Researcher: The target is acyloxyacyl hydrolase from an Alphaproteobacteria bacterium.

Target sequence: MRKKFMMWLGVTLLLAFGISTAPPVAAQIPFGSFVTLGSPADPPRVALGGGAFDVLPDTKKPGAGATGLAIGEYRFGDVLWIFAPFIGAMGTGKGAFYGYGGFGFDINLAEKWVITPTAAVGYFEHGTGIDLGAHTEFRTGAEFDYRFDNLTRLGVGFYHMSNAGIGKQNPGAELATMVLTVPLR

Starting minibinder: DEAREARIKQLKFIKELMEEFYDMVLERFVNNPGLPKDDRLQLAVSLIMAGIFIESAEKEIAELEAQ

Here is the predicted structure of the unmutated complex.
């Protein structure tokens, strides 16, 4: 059930985006003149980048230790109020794979700096790296971006992964990313 | 019209999926109090975000159905 639920959540969010023939009316919530929530003017976009997986390793676990990662995400526009879904995948230098779906919301600072808290869940294979104790892994964290005038973003992210006690073991992992986010037309 | 009906159906579907996610995370949170603080925070943040998502979907559904 949980594996099928996570797969279907990602597929469903993609299909829901494709079924909409008009952009949803997304909201933007101002907090004074400096901070706003939501980014209704940003189109769907792709993030591509790299980083390091298992950056705070528990050195007593087999396969533990930082390794490079590559990441790609398809990020929808705001589909409900300030929330935007995404689907994505990561691969590591130790052969790990993580495919996931999630959602987040933008915190805009002076229109060009963006902090994006996210929650995601997905399917993990550990390769020769740290065994995270289950195939189901939750990812929570935030990305910090600079948004250029053409709506491209360049940023860094930091995330925590855990199986939330689904497995007998739950070592968890932290990861850091650097991504370029390119708008799609 | 048809566009409003399609949006309502879309919202109900993504709300139901988010409700399943919320229920799964809540079950993990309640039944695993011995998790490390980072994991408990992860689950708590996920519950807050999902709860707000669900409430926002309910509001928009109600507004569209009232038209």
């Amino acid at each position: 059930m949980r594996k099928k639920f996570m797969m279907w959540l990602g597929v469903t969010l993609l299909l829901a985006f494709g079924i909409s023939t008009a952009p949803p009316v997304a909201a933007q919530i101002p907090f004074g003149s400096f901070v706003t929530l939501g980014s209704p003017a940003d189109p769907p976009r792709v993030a591509l980048g790299g980083g390091a997986f298992d950056v705070l390793p528990d050195t007593k676990k087999p396969g533990a230790g930082a390794t490079g990662l590559a990441i790609g995400e398809y990020r929808f526009g705001d589909v409900l109020w300030i929330f935007a879904p995404f689907i994505g995948a990561m691969g590591t230098g130790k052969g790990a794979f993580y495919g996931y779906g999630g959602f987040g919301f933008d915190i805009n600072l002076a229109e060009k700096w963006v902090i994006t808290p996210t929650a995601a869940v997905g399917y993990f294979e550990h390769g020769t790296g740290i065994d995270l104790g289950a195939h189901t892994e939750f990812r929570t964290g935030a990305e910090f971006d600079y948004r250029f005038d053409n709506l491209t973003r360049l940023g860094v992210g930091f995330y925590h992964m855990s199986n939330a006690g689904i497995g007998k073991q739950n070592p968890g992992a932290e990861l850091a990313t650097m991504v370029l986010t390119v708008p799609l037309r | 019209d048809e566009a409003r009906e399609a949006r309502i159906k879309q919202l109900k579907f993504i709300k139901e999926l988010m409700e399943e996610f919320y229920d799964m995370v809540l079950e993990r949170f309640v039944n695993n109090p011995g998790l490390p603080k980072d994991d408990r925070l992860q689950l708590a943040v996920s519950l807050i975000m999902a709860g707000i998502f669900i409430e926002s979907a309910e509001k928009e559904i109600a507004e569209l159905e009232a038209q």

Modeller: Every structure and outcome here comes from a computational prediction, with no laboratory measurement behind it.

Researcher: What happens with Leu35Pro, in the binder's loop, and Glu60His, in its second helix?

Modeller: The pair is predicted to be very harmful. Leu35 originally rests against target Ala164, and Glu60 grazes target Leu80. The mutant cannot be placed reliably, so its contacts are unknown. Proline may distort the loop, but either mutation could be responsible.

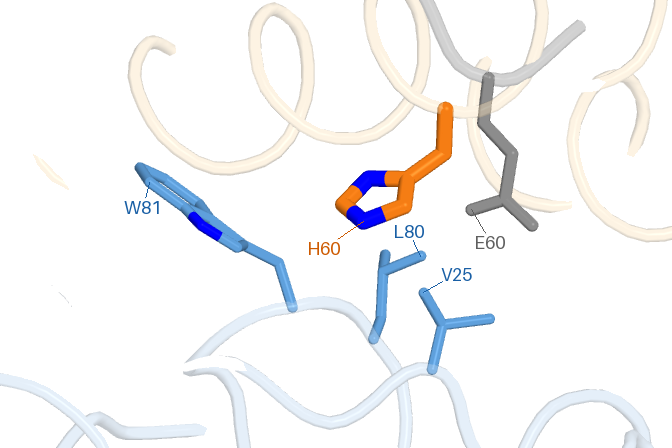
Glu60His near target Val25, Leu80 and Trp81, with the old side chain gray, the new one orange and target residues blue. Dashes in these pictures mark polar contacts in a single prediction; the text goes by what most predictions agree on, which may be fewer bonds.

Researcher: And Asp38Phe with Phe53Tyr, both in the second helix?

Modeller: That design comes out behind in the prediction, with no dependable binding arrangement. In the baseline, Asp38 lies against target His160, and Phe53 sits among target Leu80, Phe83 and Phe103. A tyrosine hydroxyl may be costly to bury in that oily patch.

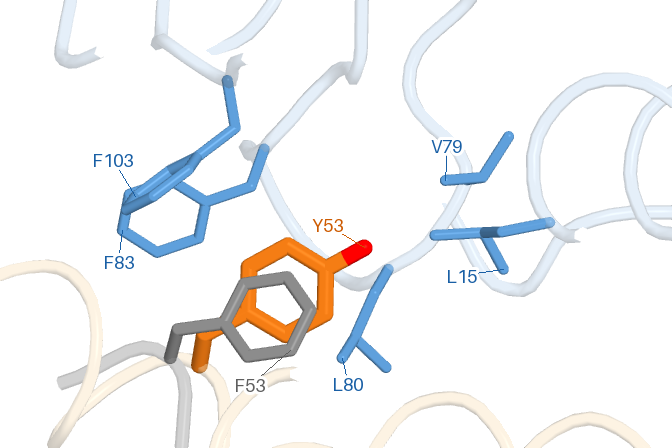
Phe53Tyr with target Leu80, Phe83 and Phe103.

Researcher: What about Ala57His and Glu60Met, toward the end of that helix?

Modeller: They come out far behind in the prediction. Both original residues only brush target Leu80, and the new complex is too uncertain to interpret. Histidine might need more room than the alanine site offers.

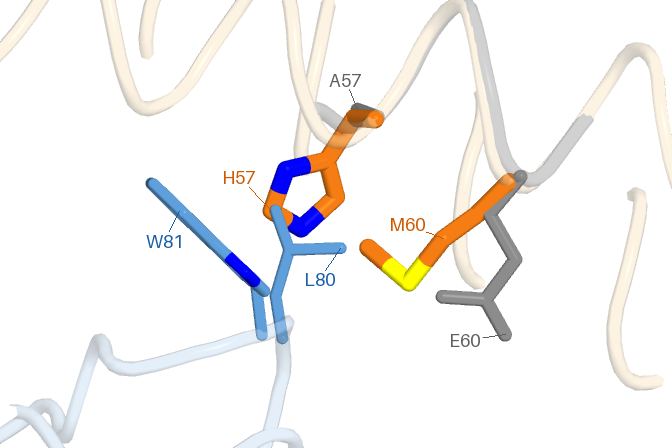
Glu60Met and Ala57His, overlaid on the baseline pose beside target Leu80 and Trp81.

Researcher: How does Leu35Tyr fare with Glu60Ser?

Modeller: This is predicted to be very harmful too, so the starting design remains the baseline. No trustworthy contacts emerge. Tyrosine may fit against target Ala164 less neatly than leucine, while serine tends to support a helix less well than glutamate.

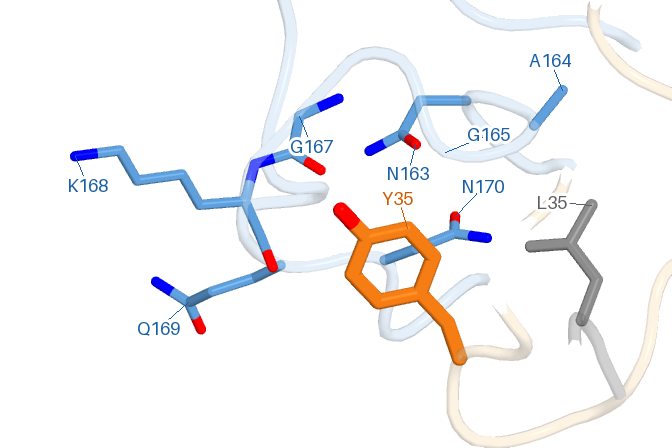
Leu35Tyr, overlaid on the baseline pose near target Ala164, Gly165 and Asn170.

Researcher: What do Ile14Met, in the first helix, and Ser56Arg, in the second, do?

Modeller: Together they are predicted to be helpful, and both enter the baseline. Ile14 has no consistent partner, whereas Met14 reaches target Leu15 and Ile19, plausibly because its unbranched, nonpolar chain extends farther. Arg56 keeps serine's contacts with target Leu80 and Trp81, and binder Glu60 now settles against that leucine. Neither mutation can be credited alone.

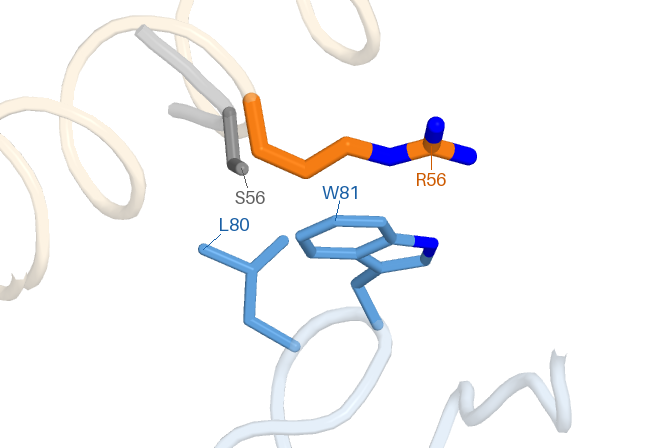
Ser56Arg beside target Leu80 and Trp81.

Researcher: From there, what about Arg7Lys in the first helix and Ala50Glu in the second?

Modeller: The prediction puts them far behind. Arg7 touches target Val25 and hydrogen-bonds to the backbone of target Val79; lysine keeps neither interaction. Glu50 presses against target Phe103, which alanine only skims, and binder Phe21 gains target Ala120. The lost bond and a charge beside a hydrophobic ring could each hurt.

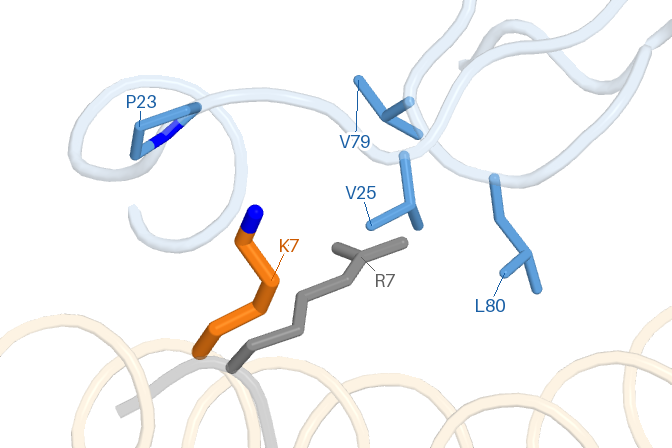
Arg7Lys with target Val25 and Val79.

Researcher: Suppose the mutations are Phe13Ser, in the first helix, and Leu35Met.

Modeller: That combination is predicted to be harmful. Serine gives up phenylalanine's packing against target Leu15, and methionine hardly reaches target Ala164. Binder Arg28 also loses its hydrogen bond to the backbone of target Gly165, so the interface appears to loosen in two separate regions.

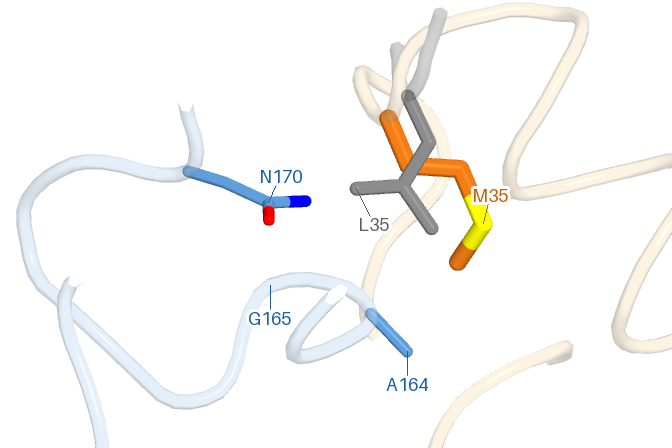
Leu35Met near target Ala164, Gly165 and Asn170.

Researcher: And Gln10Arg, in the first helix, with Ala57Val?

Modeller: They come out far behind in the prediction, without a credible placement. Gln10 lightly touches target Ile19 and Ala22, as Ala57 does target Leu80. Arginine would bring charge to nonpolar neighbours, and valine is bulkier and less suited to helices than alanine; either might matter.

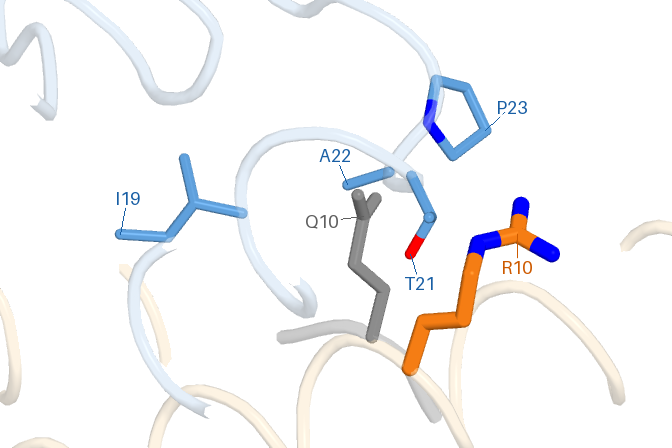
Gln10Arg beside target Ile19 and Ala22.

Researcher: What follows from Ile52Val and Glu60Phe in the second helix?

Modeller: The design is predicted to be harmful. Val52 retains isoleucine's partners, target Trp81 and Phe83, while Phe60 adds target Val25 and Trp81 to glutamate's contact with Leu80. Binder Arg56, however, loses target Leu80. The ring may be competing with its neighbour for the same surface.

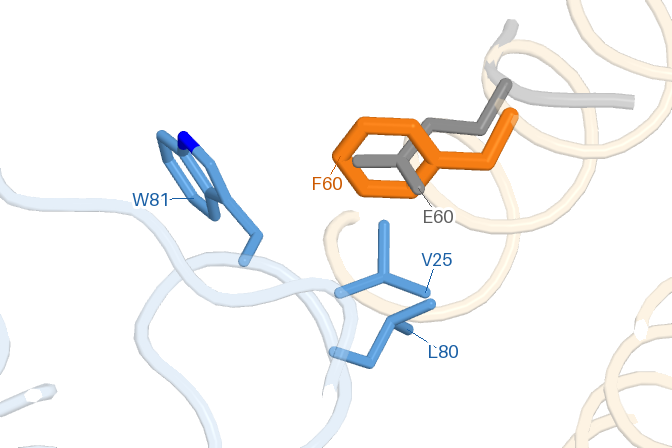
Glu60Phe with target Val25, Leu80 and Trp81.

Researcher: How about Glu27Tyr, in the first helix, plus Ala57Ile?

Modeller: In the prediction, this comes out far behind. Tyr27 loses glutamate's faint contact with target Met1, but Ile57 sits more fully against target Leu80, and binder Val25 gains target Phe138. These contacts do not explain the setback.

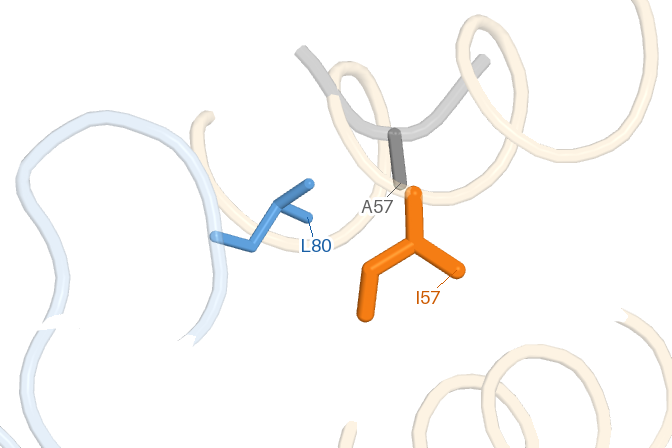
Ala57Ile beside target Leu80.

Researcher: What if Phe21Val, in the first helix, accompanies Glu60Leu?

Modeller: That is predicted to be very harmful, and the binder's position becomes uncertain. In the baseline, Phe21 spans target Trp8, Val121 and Phe138, and Glu60 leans on target Leu80. Valine is probably too short to replace the ring, although its effect is not isolated.

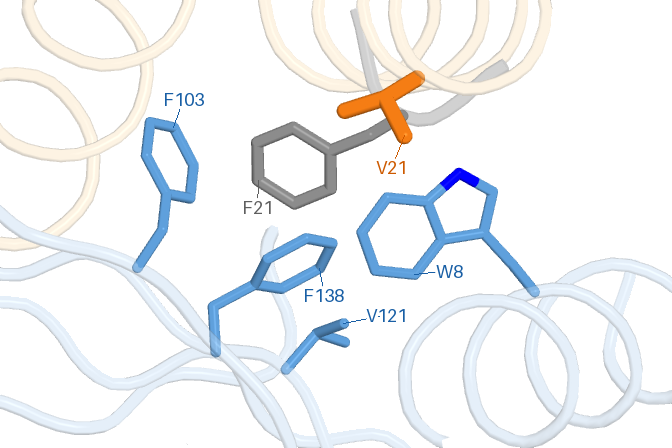
Phe21Val, overlaid on the baseline pose among target Trp8, Phe103, Val121 and Phe138.

Researcher: And two aromatic mutations, Gln10Phe and Glu60Tyr?

Modeller: They come out far behind in the prediction. The rings replace polar residues bordering target Ile19 and Ala22 at one site and target Leu80 at the other. Those neighbours might seem to suit aromatics, but without a reliable complex the cause stays unclear.

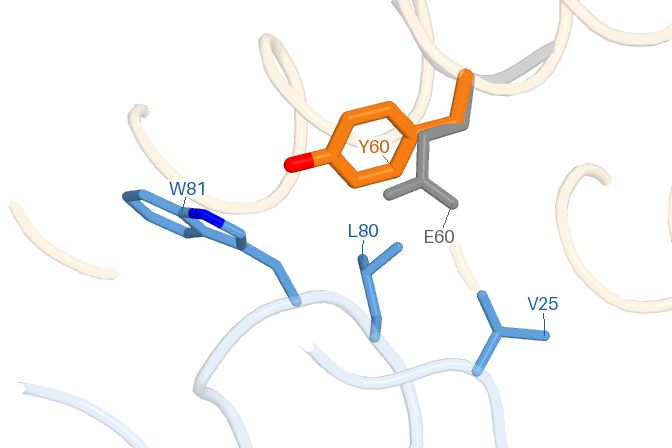
Glu60Tyr, overlaid on the baseline pose near target Val25, Leu80 and Trp81.

Researcher: What about Glu20Arg, in the first helix, with Ala50Val?

Modeller: The pair is predicted to be strongly harmful and yields no convincing pose. Originally, Glu20 skims target Met7 and Trp8, and Ala50 skims target Phe103. Taken with Ala50Glu, this suggests that position 50 needs to stay small, though each design carries another mutation.

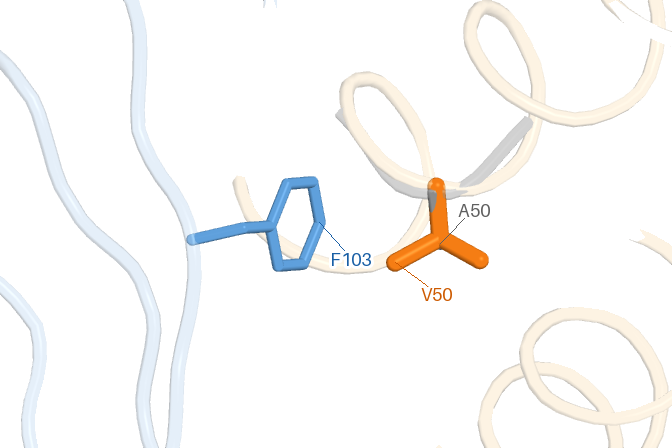
Ala50Val, overlaid on the baseline pose beside target Phe103.

Researcher: How do Leu17Tyr, in the first helix, and Phe53Gln compare with the baseline?

Modeller: They fall far behind in the prediction, leaving the new contacts unresolved. Leu17 nestles against target Val11 and Leu15, and Phe53 against target Leu80, Phe83 and Phe103. Tyrosine may crowd the first patch, while polar glutamine would likely cover the second poorly.

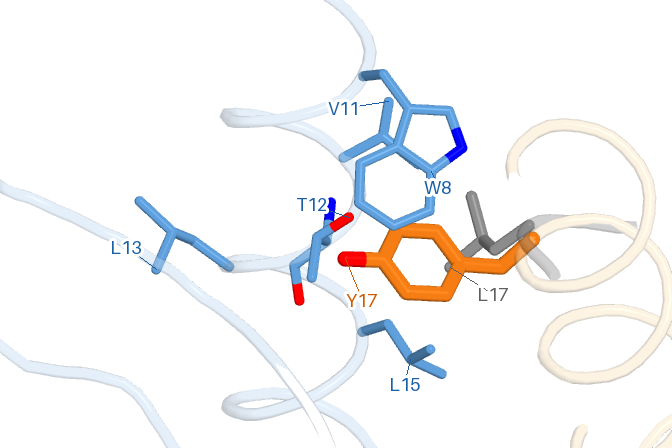
Leu17Tyr with target Trp8, Val11 and Leu15.

Researcher: And Glu27Met with Asp39His, early in the second helix?

Modeller: This is predicted to be very harmful. His39 keeps aspartate's hydrogen bonds to target His160 and Asn170, adds one to Ser162, and packs against His160 and Ser162. Binder Val25 gains target Phe138, and binder Ser46 bonds to target Thr140. Against that, Met27 loses a marginal contact with target Met1, and binder Gln42 stops packing against target Phe138. The contacts alone hardly account for so large a drop.

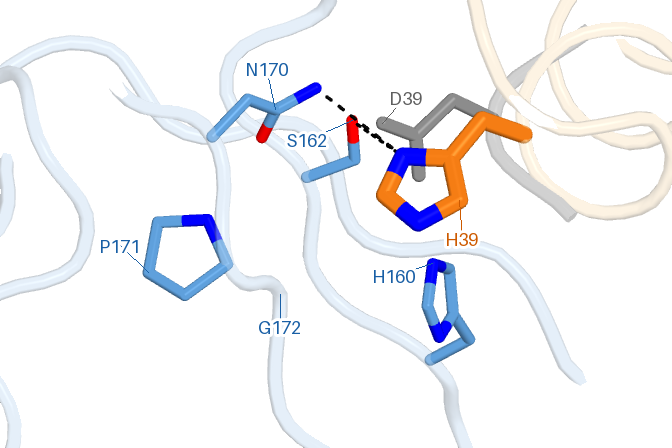
Asp39His beside target His160, Ser162 and Asn170.

Researcher: What do Met49Tyr and Arg56Gln do in the second helix?

Modeller: They come out far behind in the prediction, with no reliable placement of the binder. In the baseline, Met49 fits among target Phe103, Phe105, Thr118 and Ala119, and Arg56 lies along target Leu80 and Trp81. A rigid tyrosine may not fit where flexible methionine does, and the shorter glutamine may cover less surface than arginine.

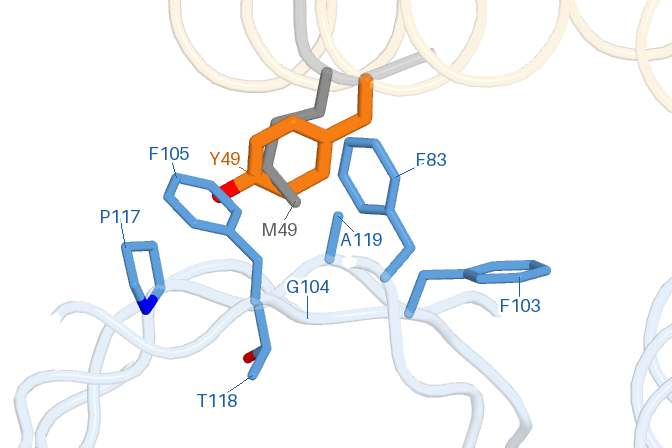
Met49Tyr among target Phe103, Phe105, Thr118 and Ala119.

Researcher: What happens with Leu17Ile and Asp38Ala?

Modeller: This design comes out ahead in the prediction and becomes the baseline. Ile17 keeps target Val11 and Leu15 and adds target Trp8, while binder Met24 gains target Val121. Ala38 still touches target His160 but removes a negative charge near target Glu174. Improved packing and reduced repulsion are both plausible, and their shares cannot be separated.

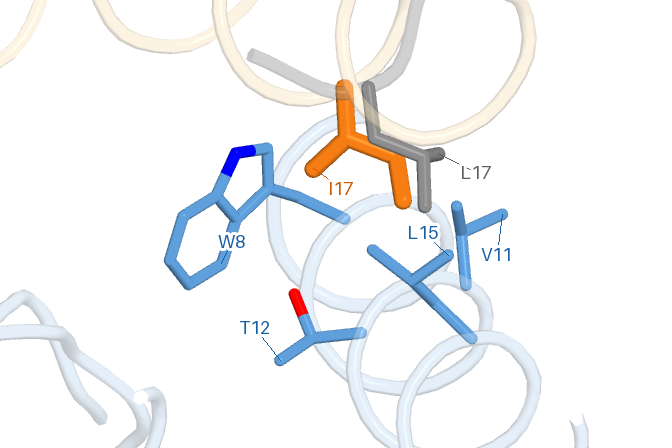
Leu17Ile with target Trp8, Val11 and Leu15.

Researcher: And Ile17Leu together with Asp39Tyr?

Modeller: The pair is predicted to be very harmful, and the complex is too uncertain to show new contacts. Ile17 rests on target Trp8, Val11 and Leu15, while Asp39 hydrogen-bonds to target His160 and Asn170 and touches Ser162. Earlier baselines tolerate leucine at position 17, so the bulky tyrosine in that polar site is the likelier cause, though this is an inference.

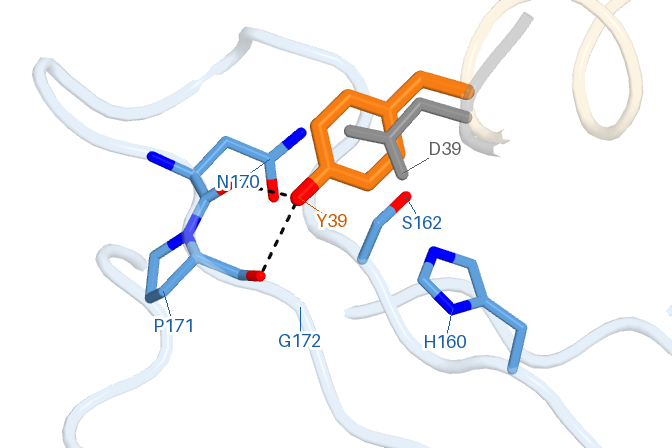
Asp39Tyr beside target His160, Ser162 and Asn170.

Researcher: Which design is best overall?

Modeller: The one carrying Ile14Met, Leu17Ile, Asp38Ala and Ser56Arg. It comes out far ahead of the start in the prediction, with a confidently modelled interface.

Final sequence: DEAREARIKQLKFMKEIMEEFYDMVLERFVNNPGLPKADRLQLAVSLIMAGIFIERAEKEIAELEAQ

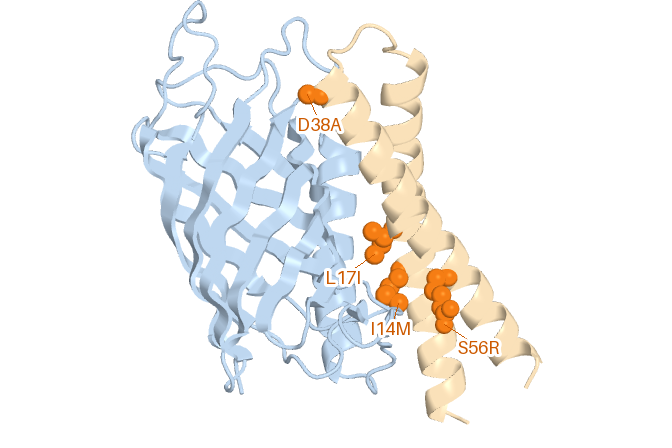
The whole final complex, with the target pale blue, the binder pale orange and the side chains that differ from the start as orange spheres.

Researcher: What does this target want from a binder?

Modeller: The predictions favor a broad nonpolar face across both helices. On the first, binder Phe13, Met14 and Ile17 cover the target helix around Leu15, while binder Met18, Phe21 and Met24 meet the patch formed by target Phe103, Val121 and Phe138. On the second, flexible Met49 fits beside target Phe103 and Phe105, and binder Ile52, Phe53 and the long Arg56 cover target Leu80, Trp81 and Phe83.

They also favor keeping the binder's polar anchors: Arg7 bonding to the backbone of target Val79, Asp39 to target His160 and Asn170, and Gln42 to the target strands around Thr140 and His160. Leucine appears to suit binder position 35, and small, uncharged alanine positions 38, 50 and 57.

The predictions argue against rings at binder positions 39 and 49, polar groups at 53, smaller residues at 13 and 21, and extra bulk at 50 and 57. Every design replacing binder Glu60 also falls behind, even when it adds contacts. Because the mutations come in pairs, each preference at a single position remains an inference.